Mutations in a minibinder against a NADAR domain protein

The target is a NADAR domain-containing protein from Novispirillaceae.

Target sequence: MSAGAEAGAAPAVIDDFAGDYFWLSNFFPSPVEMDGALYITMENAFQAAKTLDPAARTAFETCGPDEAKMRGMAVTLRPDWEDVKVPVMEALLREKFAIPALARRLKATGTAEIVNRNVFGDTFWGITKGQGRNELGKALMRVRAGV

Starting binder sequence: MTYEEFEKKFSKYGLRELIAMAKQGDEEAKATIRFFLDIQEELPDFLPKFSKSFLEELRKAADL

Computed backbone of the complex, before any changes:
């Protein structure tokens, strides 16, 4: 029997949510349901969650996630946003990764560190220039533990 | 189309604008809608979340 090369293992660090890892991105077209409405990406749902006004949320349902991000910067924030933004993000991630095919992909990353690297200066959800809390990466790794 | 090409177009426009562009003959918009549908078919738990009429609108816009 010829030596069967093991398919490449996940790298020790996944820090680019493009190409083969685009499905880790909140911009991936994995629709999520939130409060009776369907959003075409997690980013759309997350940005909509910043407001409690159902009429304002409709603008986030099917727009591009870049537009959702811009619109989310302009909403009147719900008064508890700073308290709920991490639980909201994690709940959306758990819905996305309850989809069996996505759960299998996430499980296959093993123990790789997942880093939301960005060039936009987001130091809460990600890492920019080696600095940040990487709260999105941490939430992804918490969700991975349950798949 | 690559995931990178899809991401750029989809992120900027979303589905409603892509449908409008595709109806005007934009071939990249049609390809982007097809790529979106291919992703949903790979993950079929997503398809029942969409109304049948909206899925038909997407398919028609993409010449499917």
């Amino acid at each position: 029997m010829s030596a069967g090369a093991e398919a490449g293992a996940a790298p020790a660090v996944i820090d680019d949510f493009a190409g083969d890892y685009f499905w880790l991105s909140n911009f991936f077209p994995s629709p999520v349901e939130m409060d009776g409405a369907l959003y075409i990406t997690m980013e759309n749902a997350f940005q909509a969650a910043k407001t409690l006004d159902p009429a304002a949320r409709t603008a986030f349902e099917t727009c591009g996630p870049d537009e959702a991000k811009m619109r989310g910067m302009a909403v009147t924030l719900r008064p508890d946003w700073e308290d709920v933004k991490v639980p909201v993000m994690e709940a959306l991630l758990r819905e996305k990764f309850a989809i069996p095919a996505l759960a299998r992909r996430l499980k296959a990353t093993g123990t790789a560190e997942i880093v939301n690297r960005n060039v936009f200066g987001d130091t809460f959800w990600g890492i920019t220039k080696g600095q940040g809390r990487n709260e999105l990466g941490k939430a992804l790794m918490r969700v991975r533990a349950g798949v | 189309m690559t995931y990178e090409e899809f991401e750029k177009k989809f992120s900027k426009y979303g589905l409603r604008e892509l449908i409008a562009m595709a109806k005007q003959g934009d071939e990249e918009a049609k390809a982007t809608i097809r790529f979106f549908l291919d992703i949903q078919e790979e993950l079929p738990d997503f398809l029942p979340k969409f109304s049948k009429s909206f899925l038909e609108e997407l398919r028609k816009a993409a010449d499917l």

Every structure here is computed rather than measured, as is every gain, loss or lack of change in binding.

1. With glutamate in place of the binder's Leu15, the mutant's predicted binding falls far below that of its parent, the starting design. Leu15, on helix 2, rests against target Ile40 and makes a backbone-to-backbone hydrogen bond with target Thr62. The mutant cannot be placed reliably on the target. Glutamate could supply the same backbone bond, so the likely difficulty is a charged group beside the nonpolar isoleucine.

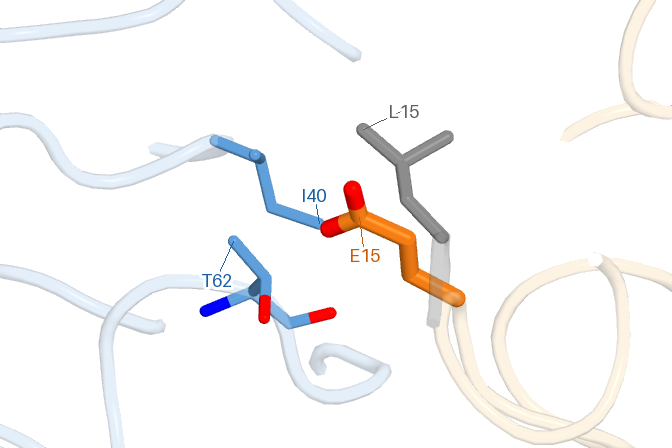
Glutamate in place of Leu15, overlaid on the parent's pose, with the old side chain gray, the new one orange and target Ile40 and Thr62 blue. Each close-up shows one of several predicted models, with close polar atoms joined by dashes; the discussion ignores those that don't recur across predictions.

2. Methionine in place of Phe36 is a large predicted loss for binding. In the parent, this ring on binder helix 3 lies against target Pro29, whereas the mutant has no dependable bound arrangement. Aromatic faces pair well with proline rings, and a flexible methionine, although hydrophobic, probably cannot offer the same flat surface.

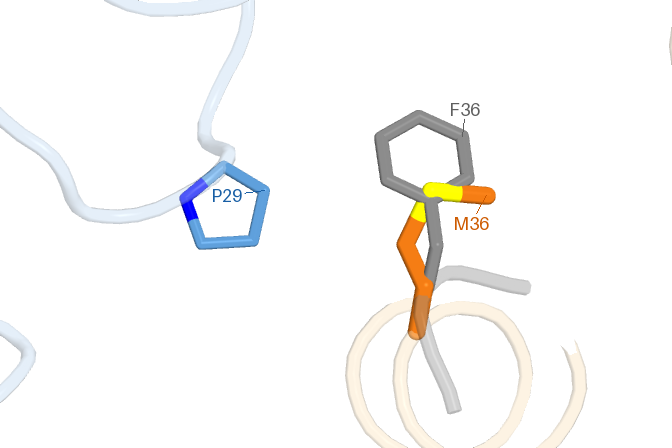
Methionine in place of Phe36, with target Pro29.

3. Should the binder take histidine in place of Phe36 and valine in place of Lys49, the target is expected to be held far more weakly. The parent's Phe36 meets target Pro29, and its Lys49, on helix 4, meets target Leu38. The mutant's placement is too uncertain to assign contacts. A smaller, more polar ring at position 36 is a plausible cause, given the methionine result, but the valine may also contribute.

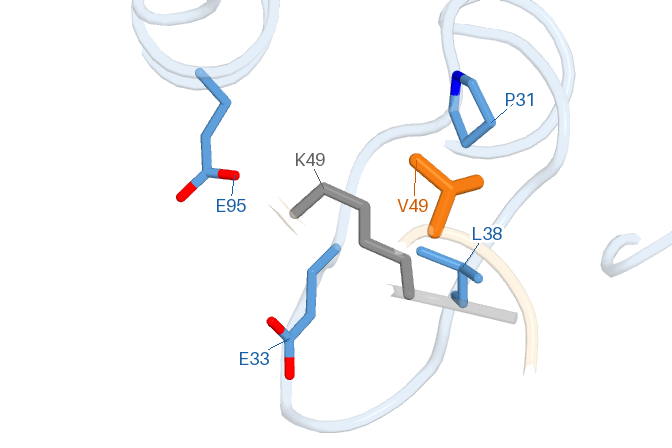
Valine in place of Lys49, with target Pro31, Glu33, Leu38 and Glu95.

4. The mutant with isoleucine in place of Phe6 and leucine in place of Arg16 greatly underperforms the parent in predicted binding. Phe6, on binder helix 1, spans target Phe22 and Pro29, while Arg16, on helix 2, only grazes target Thr62. No trustworthy complex emerges for the mutant. Losing the bridging ring seems the likelier cause, although neither mutation is tested alone.

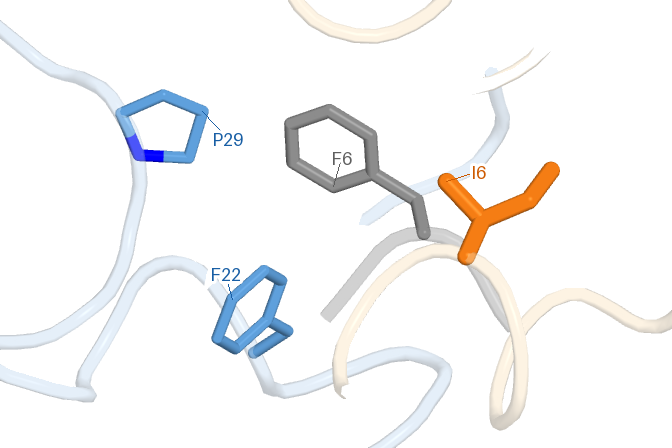
Isoleucine in place of Phe6, with target Phe22 and Pro29.

5. Glutamate in place of Tyr3, together with glutamine in place of Glu7, is a predicted gain for binding. Both positions lie on binder helix 1 and touch target Phe22 before and after. Glu3 adds a hydrogen bond to the backbone of target Gly19, and elsewhere binder Phe46 comes against target Leu102. The new bond may help secure the start of the helix to a target loop, but the gain belongs to the pair. This mutant becomes the parent.

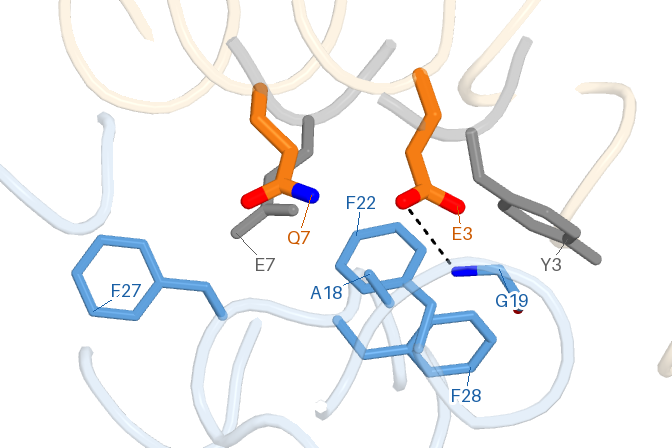
Glutamate in place of Tyr3 and glutamine in place of Glu7, with target residues including Gly19 and Phe22.

6. With serine in place of Gln40, the binder is expected to hold the target much more weakly. Gln40 reaches from helix 3 to hydrogen-bond with the backbone of target Pro29. Serine makes no lasting contact, presumably because it is too short. Binder Phe46 also exchanges target Ile99 and Leu102 for Pro29, and binder Asp45 loses Ile99, suggesting that the glutamine helps position the neighboring helix.

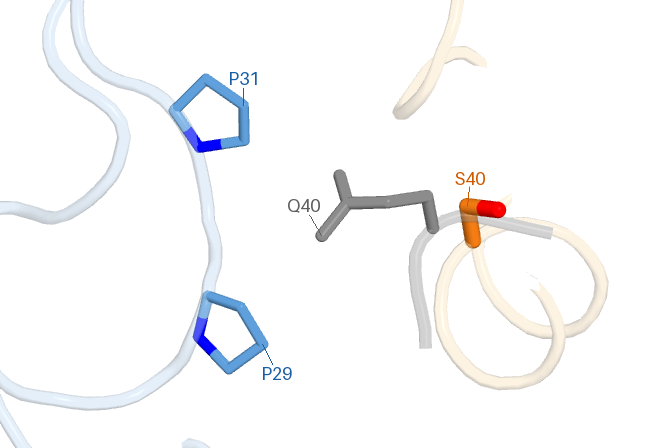
Serine in place of Gln40, with target Pro29 and Pro31.

7. Tyrosine in place of Glu42 leaves predicted binding far behind the parent's. Glu42, on binder helix 3, forms a salt bridge with target Arg105 in the starting design, though it only brushes that residue in this parent. Tyrosine lies against the arginine, and binder Leu43 gains target Ile99. However, the binder's Glu3, Asp45 and Phe46 lose their respective interactions with target Gly19, Ile99 and Leu102. The bulky, neutral ring may gain its contact at the expense of the wider fit.

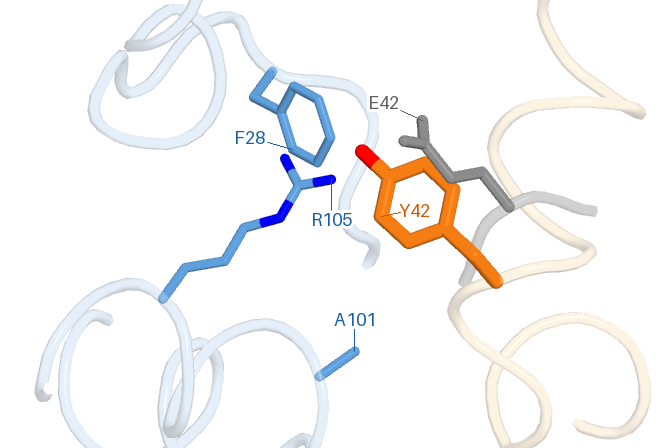
Tyrosine in place of Glu42, with target Phe28, Ala101 and Arg105.

8. Alanine in place of Glu3 is a computed loss for binding. The hydrogen bond to target Gly19 and the packing against target Phe22 both disappear, and binder Ser11 no longer packs against target Asp66. A methyl group appears too short to engage the target from this end of helix 1.

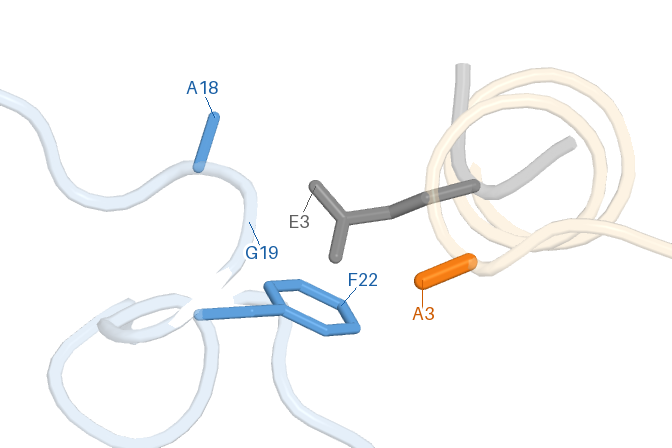
Alanine in place of Glu3, with target Ala18, Gly19 and Phe22.

9. Should serine be adopted in place of Leu15, the target is predicted to be held more weakly. Serine preserves the backbone hydrogen bond with target Thr62 but gives up the contact with target Ile40. The penalty is milder than glutamate's was in the starting design. Both results suggest that this site needs a nonpolar side chain, with a small neutral one less disruptive than a charged one.

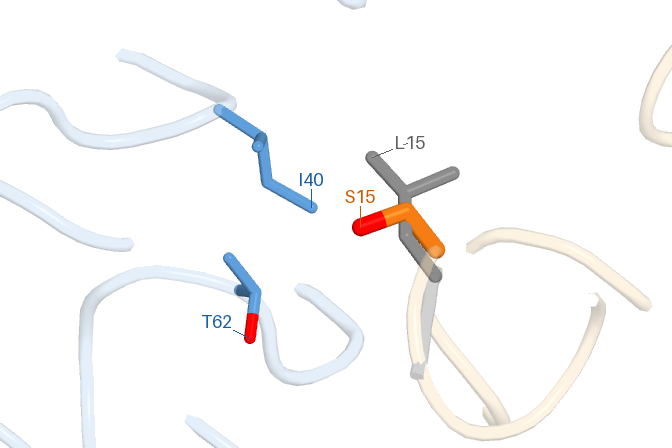
Serine in place of Leu15, with target Ile40 and Thr62.

10. The mutant with tyrosine in place of Gln7 and leucine in place of Lys12 falls far short of the parent in modelled binding. On binder helix 1, Tyr7 retains target Phe22 and adds Phe27, while position 12 shifts its marginal contact from target Glu67 to Asp66. Binder Leu43 gains target Ala101, and binder Asp45 loses target Ile99. Removing a positive charge near two acidic residues may be costly, but the contacts do not settle which mutation is responsible.

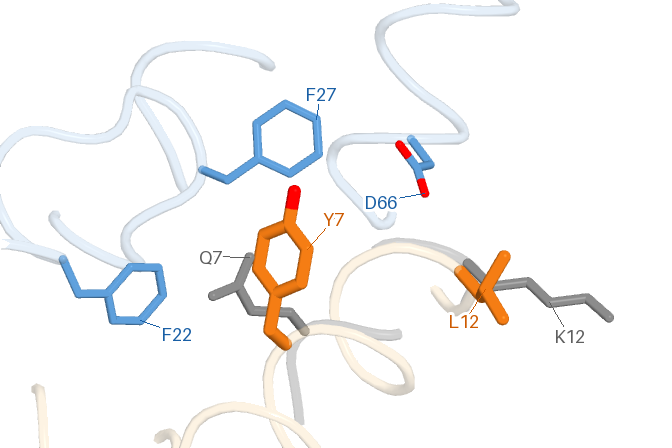
Tyrosine in place of Gln7 and leucine in place of Lys12, with target Phe22, Phe27 and Asp66.

11. Arginine in place of Ser11, combined with tryptophan in place of Asp45, is a predicted loss for binding. Arg11, on binder helix 1, keeps serine's contacts with target Phe27 and Asp66, including the backbone bond, and adds packing against Pro65 and a salt bridge to Asp66. On helix 4, Asp45 sat against target Ile99, whereas tryptophan only skims Ile99 and Pro100. Binder Gln40 and Leu43 gain target Pro31 and Ile99, respectively, while binder Phe46 and Lys49 lose target Leu102 and Pro31. Poorer seating of helix 4 may outweigh the salt bridge, though the two mutations cannot be separated.

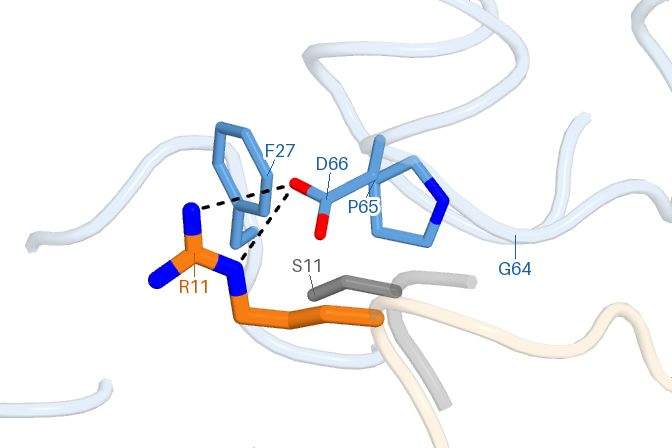
Arginine in place of Ser11, with target Phe27, Gly64, Pro65 and Asp66.

12. With arginine in place of Gln7, the binder is expected to hold the target more tightly. Both side chains lie against target Phe22, and no new interaction appears, so the contacts leave the gain unexplained. Arginine's positive, planar tip can interact favorably with an aromatic ring, which is one possible reason. Arg7 is carried forward with Glu3 in the new parent.

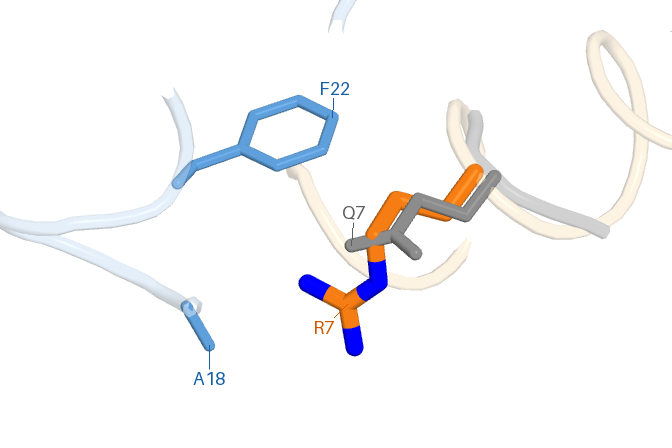
Arginine in place of Gln7, with target Ala18 and Phe22.

13. The mutant with valine in place of Glu3 trails the parent by a wide margin in predicted binding. Valine still touches target Phe22, but its side chain cannot hydrogen-bond to target Gly19. Alanine also lacks that bond and cost its own parent less, so valine's branched shape, which suits helices poorly, may add to the penalty.

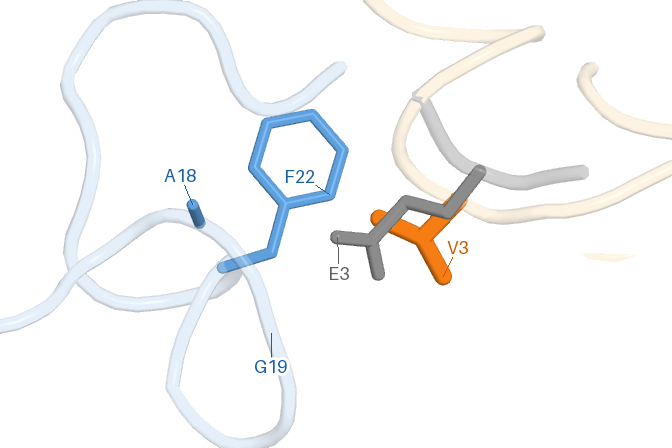
Valine in place of Glu3, with target Ala18, Gly19 and Phe22.

14. Arginine in place of Glu3 is a modelled loss for binding. It retains a hydrogen bond to the backbone of target Gly19 and the contact with target Phe22, and adds packing against Gly19, so the contacts do not account for the decline. Charge may matter: glutamate suits the beginning of a helix and could pair with the binder's Arg7 one turn away, which a second arginine would repel.

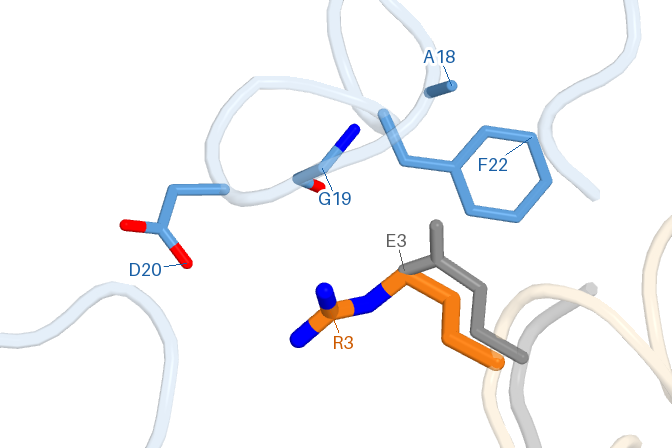
Arginine in place of Glu3, with target Ala18, Gly19, Asp20 and Phe22.

15. Should phenylalanine be adopted in place of Leu43, the target is predicted to be held more tightly. From the loop after binder helix 3, leucine touches target Phe28 and Leu102. Phenylalanine keeps both and also reaches target Ala101 and Arg105. The larger ring probably fills this mostly nonpolar patch more completely. Phe43 joins Glu3 and Arg7 in the parent.

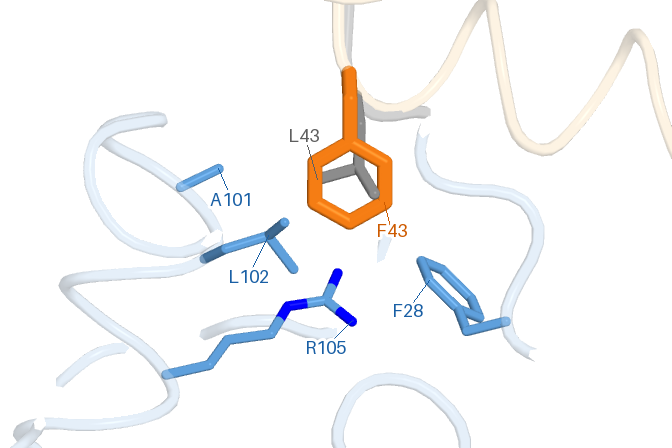
Phenylalanine in place of Leu43, with target Phe28, Ala101, Leu102 and Arg105.

16. With valine in place of Phe10 and leucine in place of Lys12, computed binding is far poorer than the parent's. Phe10, on binder helix 1, nestles among target Pro29, Ile40, Thr41 and Pro65, while Lys12 has only a glancing contact with target Asp66. How the mutant would sit on the target is unresolved. Valine is probably too small to replace the ring, but Leu12 has now appeared in two large predicted losses and may share the blame.

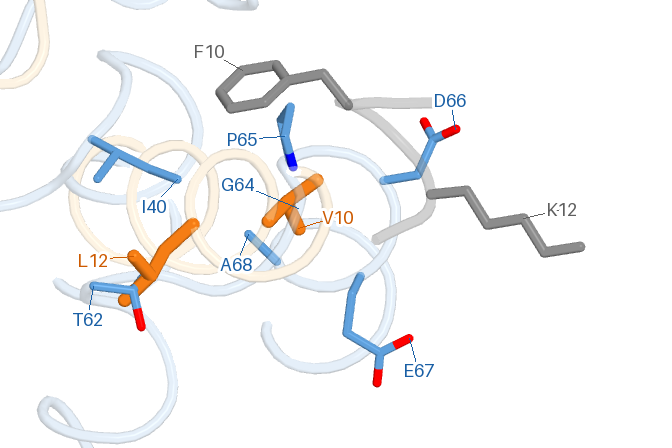
Valine in place of Phe10 and leucine in place of Lys12, overlaid on the parent's pose, with target residues including Ile40, Pro65 and Asp66.

17. Alanine in place of Ser11 is predicted to be roughly binding-neutral. It preserves the packing against target Phe27 and Asp66 and the hydrogen bond with Asp66. That bond joins the two backbones, which likely explains why the serine hydroxyl is dispensable. The parent keeps Ser11.

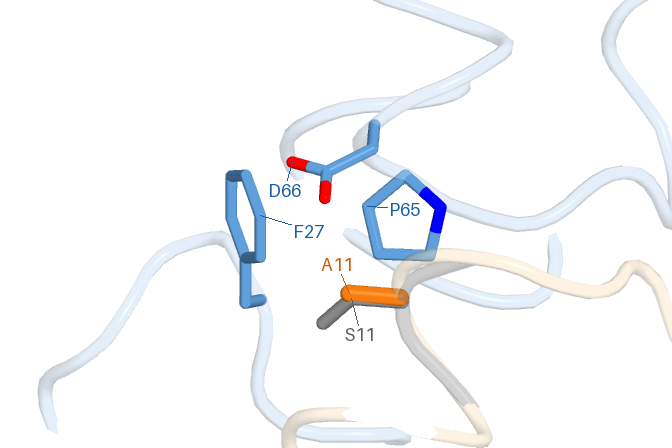
Alanine in place of Ser11, with target Phe27, Pro65 and Asp66.

18. With asparagine in place of Leu47, the binder is expected to hold the target far more weakly. Neither side chain makes a persistent target contact from this position on helix 4, so the interface offers no direct explanation. Leucine may support the binder's own fold and the placement of its Phe46 and Phe50, a role for which polar asparagine is poorly suited.

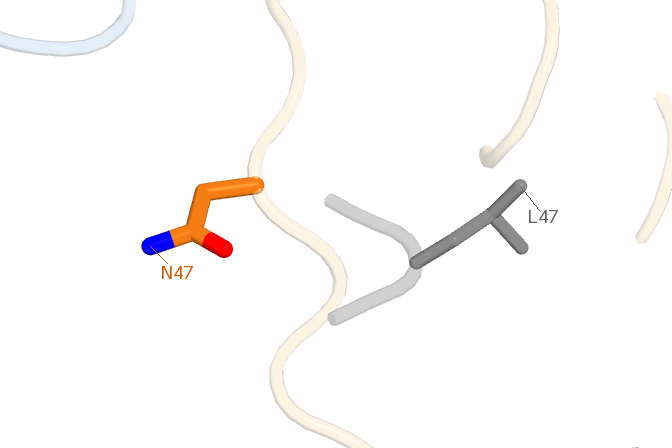
Asparagine in place of Leu47, with the parent overlaid on the mutant's pose and no target residue near enough to show.

The best design is mutant 15, whose predicted binding is far better than that of the starting design and whose interface is modelled with confidence. It carries glutamate in place of Tyr3, arginine in place of Glu7 and phenylalanine in place of Leu43.

Final binder sequence: MTEEEFRKKFSKYGLRELIAMAKQGDEEAKATIRFFLDIQEEFPDFLPKFSKSFLEELRKAADL

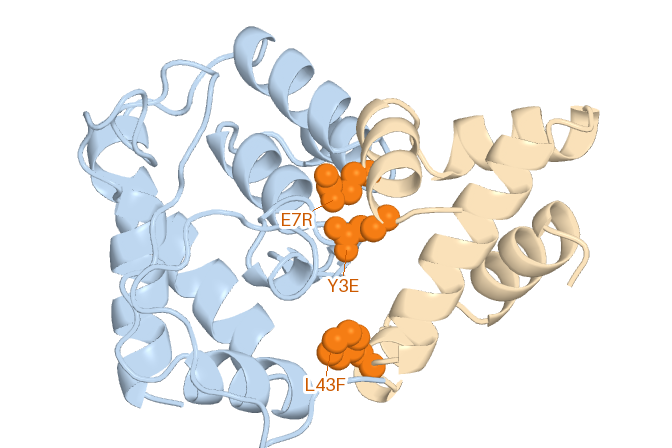
The final complex, with the target pale blue, the binder pale orange and the side chains that differ from the start shown as orange spheres.

The predictions favor a binder that covers the target's Phe27 to Pro31 loop and its surroundings with aromatic and other nonpolar side chains. Binder Phe6, Phe10, Phe36 and Ile39 gather around target Pro29. The case for phenylalanine is clearest at position 36, since positions 6 and 10 change only in double mutants. Binder position 15 favors leucine against target Ile40, and position 43 favors phenylalanine over leucine in the patch around target Phe28 and Leu102. Binder Phe46, Lys49 and Phe50 extend the interface over target Pro31 and Leu38, although none is varied alone.

Around this center, the predictions favor side chains able to reach the target's backbone: glutamate at binder position 3 for target Gly19, and glutamine at 40 for target Pro29. They also favor arginine at 7 beside target Phe22, and glutamate at 42, which forms a salt bridge with target Arg105 in the final model. Serine and alanine serve about equally at 11. They argue against replacing the central rings, putting polar residues at 15 or 47, shortening the side chains at 3 or 40, reversing the charge at 3, or placing tyrosine at 42. Leucine at 12 and tryptophan at 45 deserve caution, on the evidence of double mutants only. An added local contact is not enough to expect tighter binding, especially when contacts elsewhere are lost.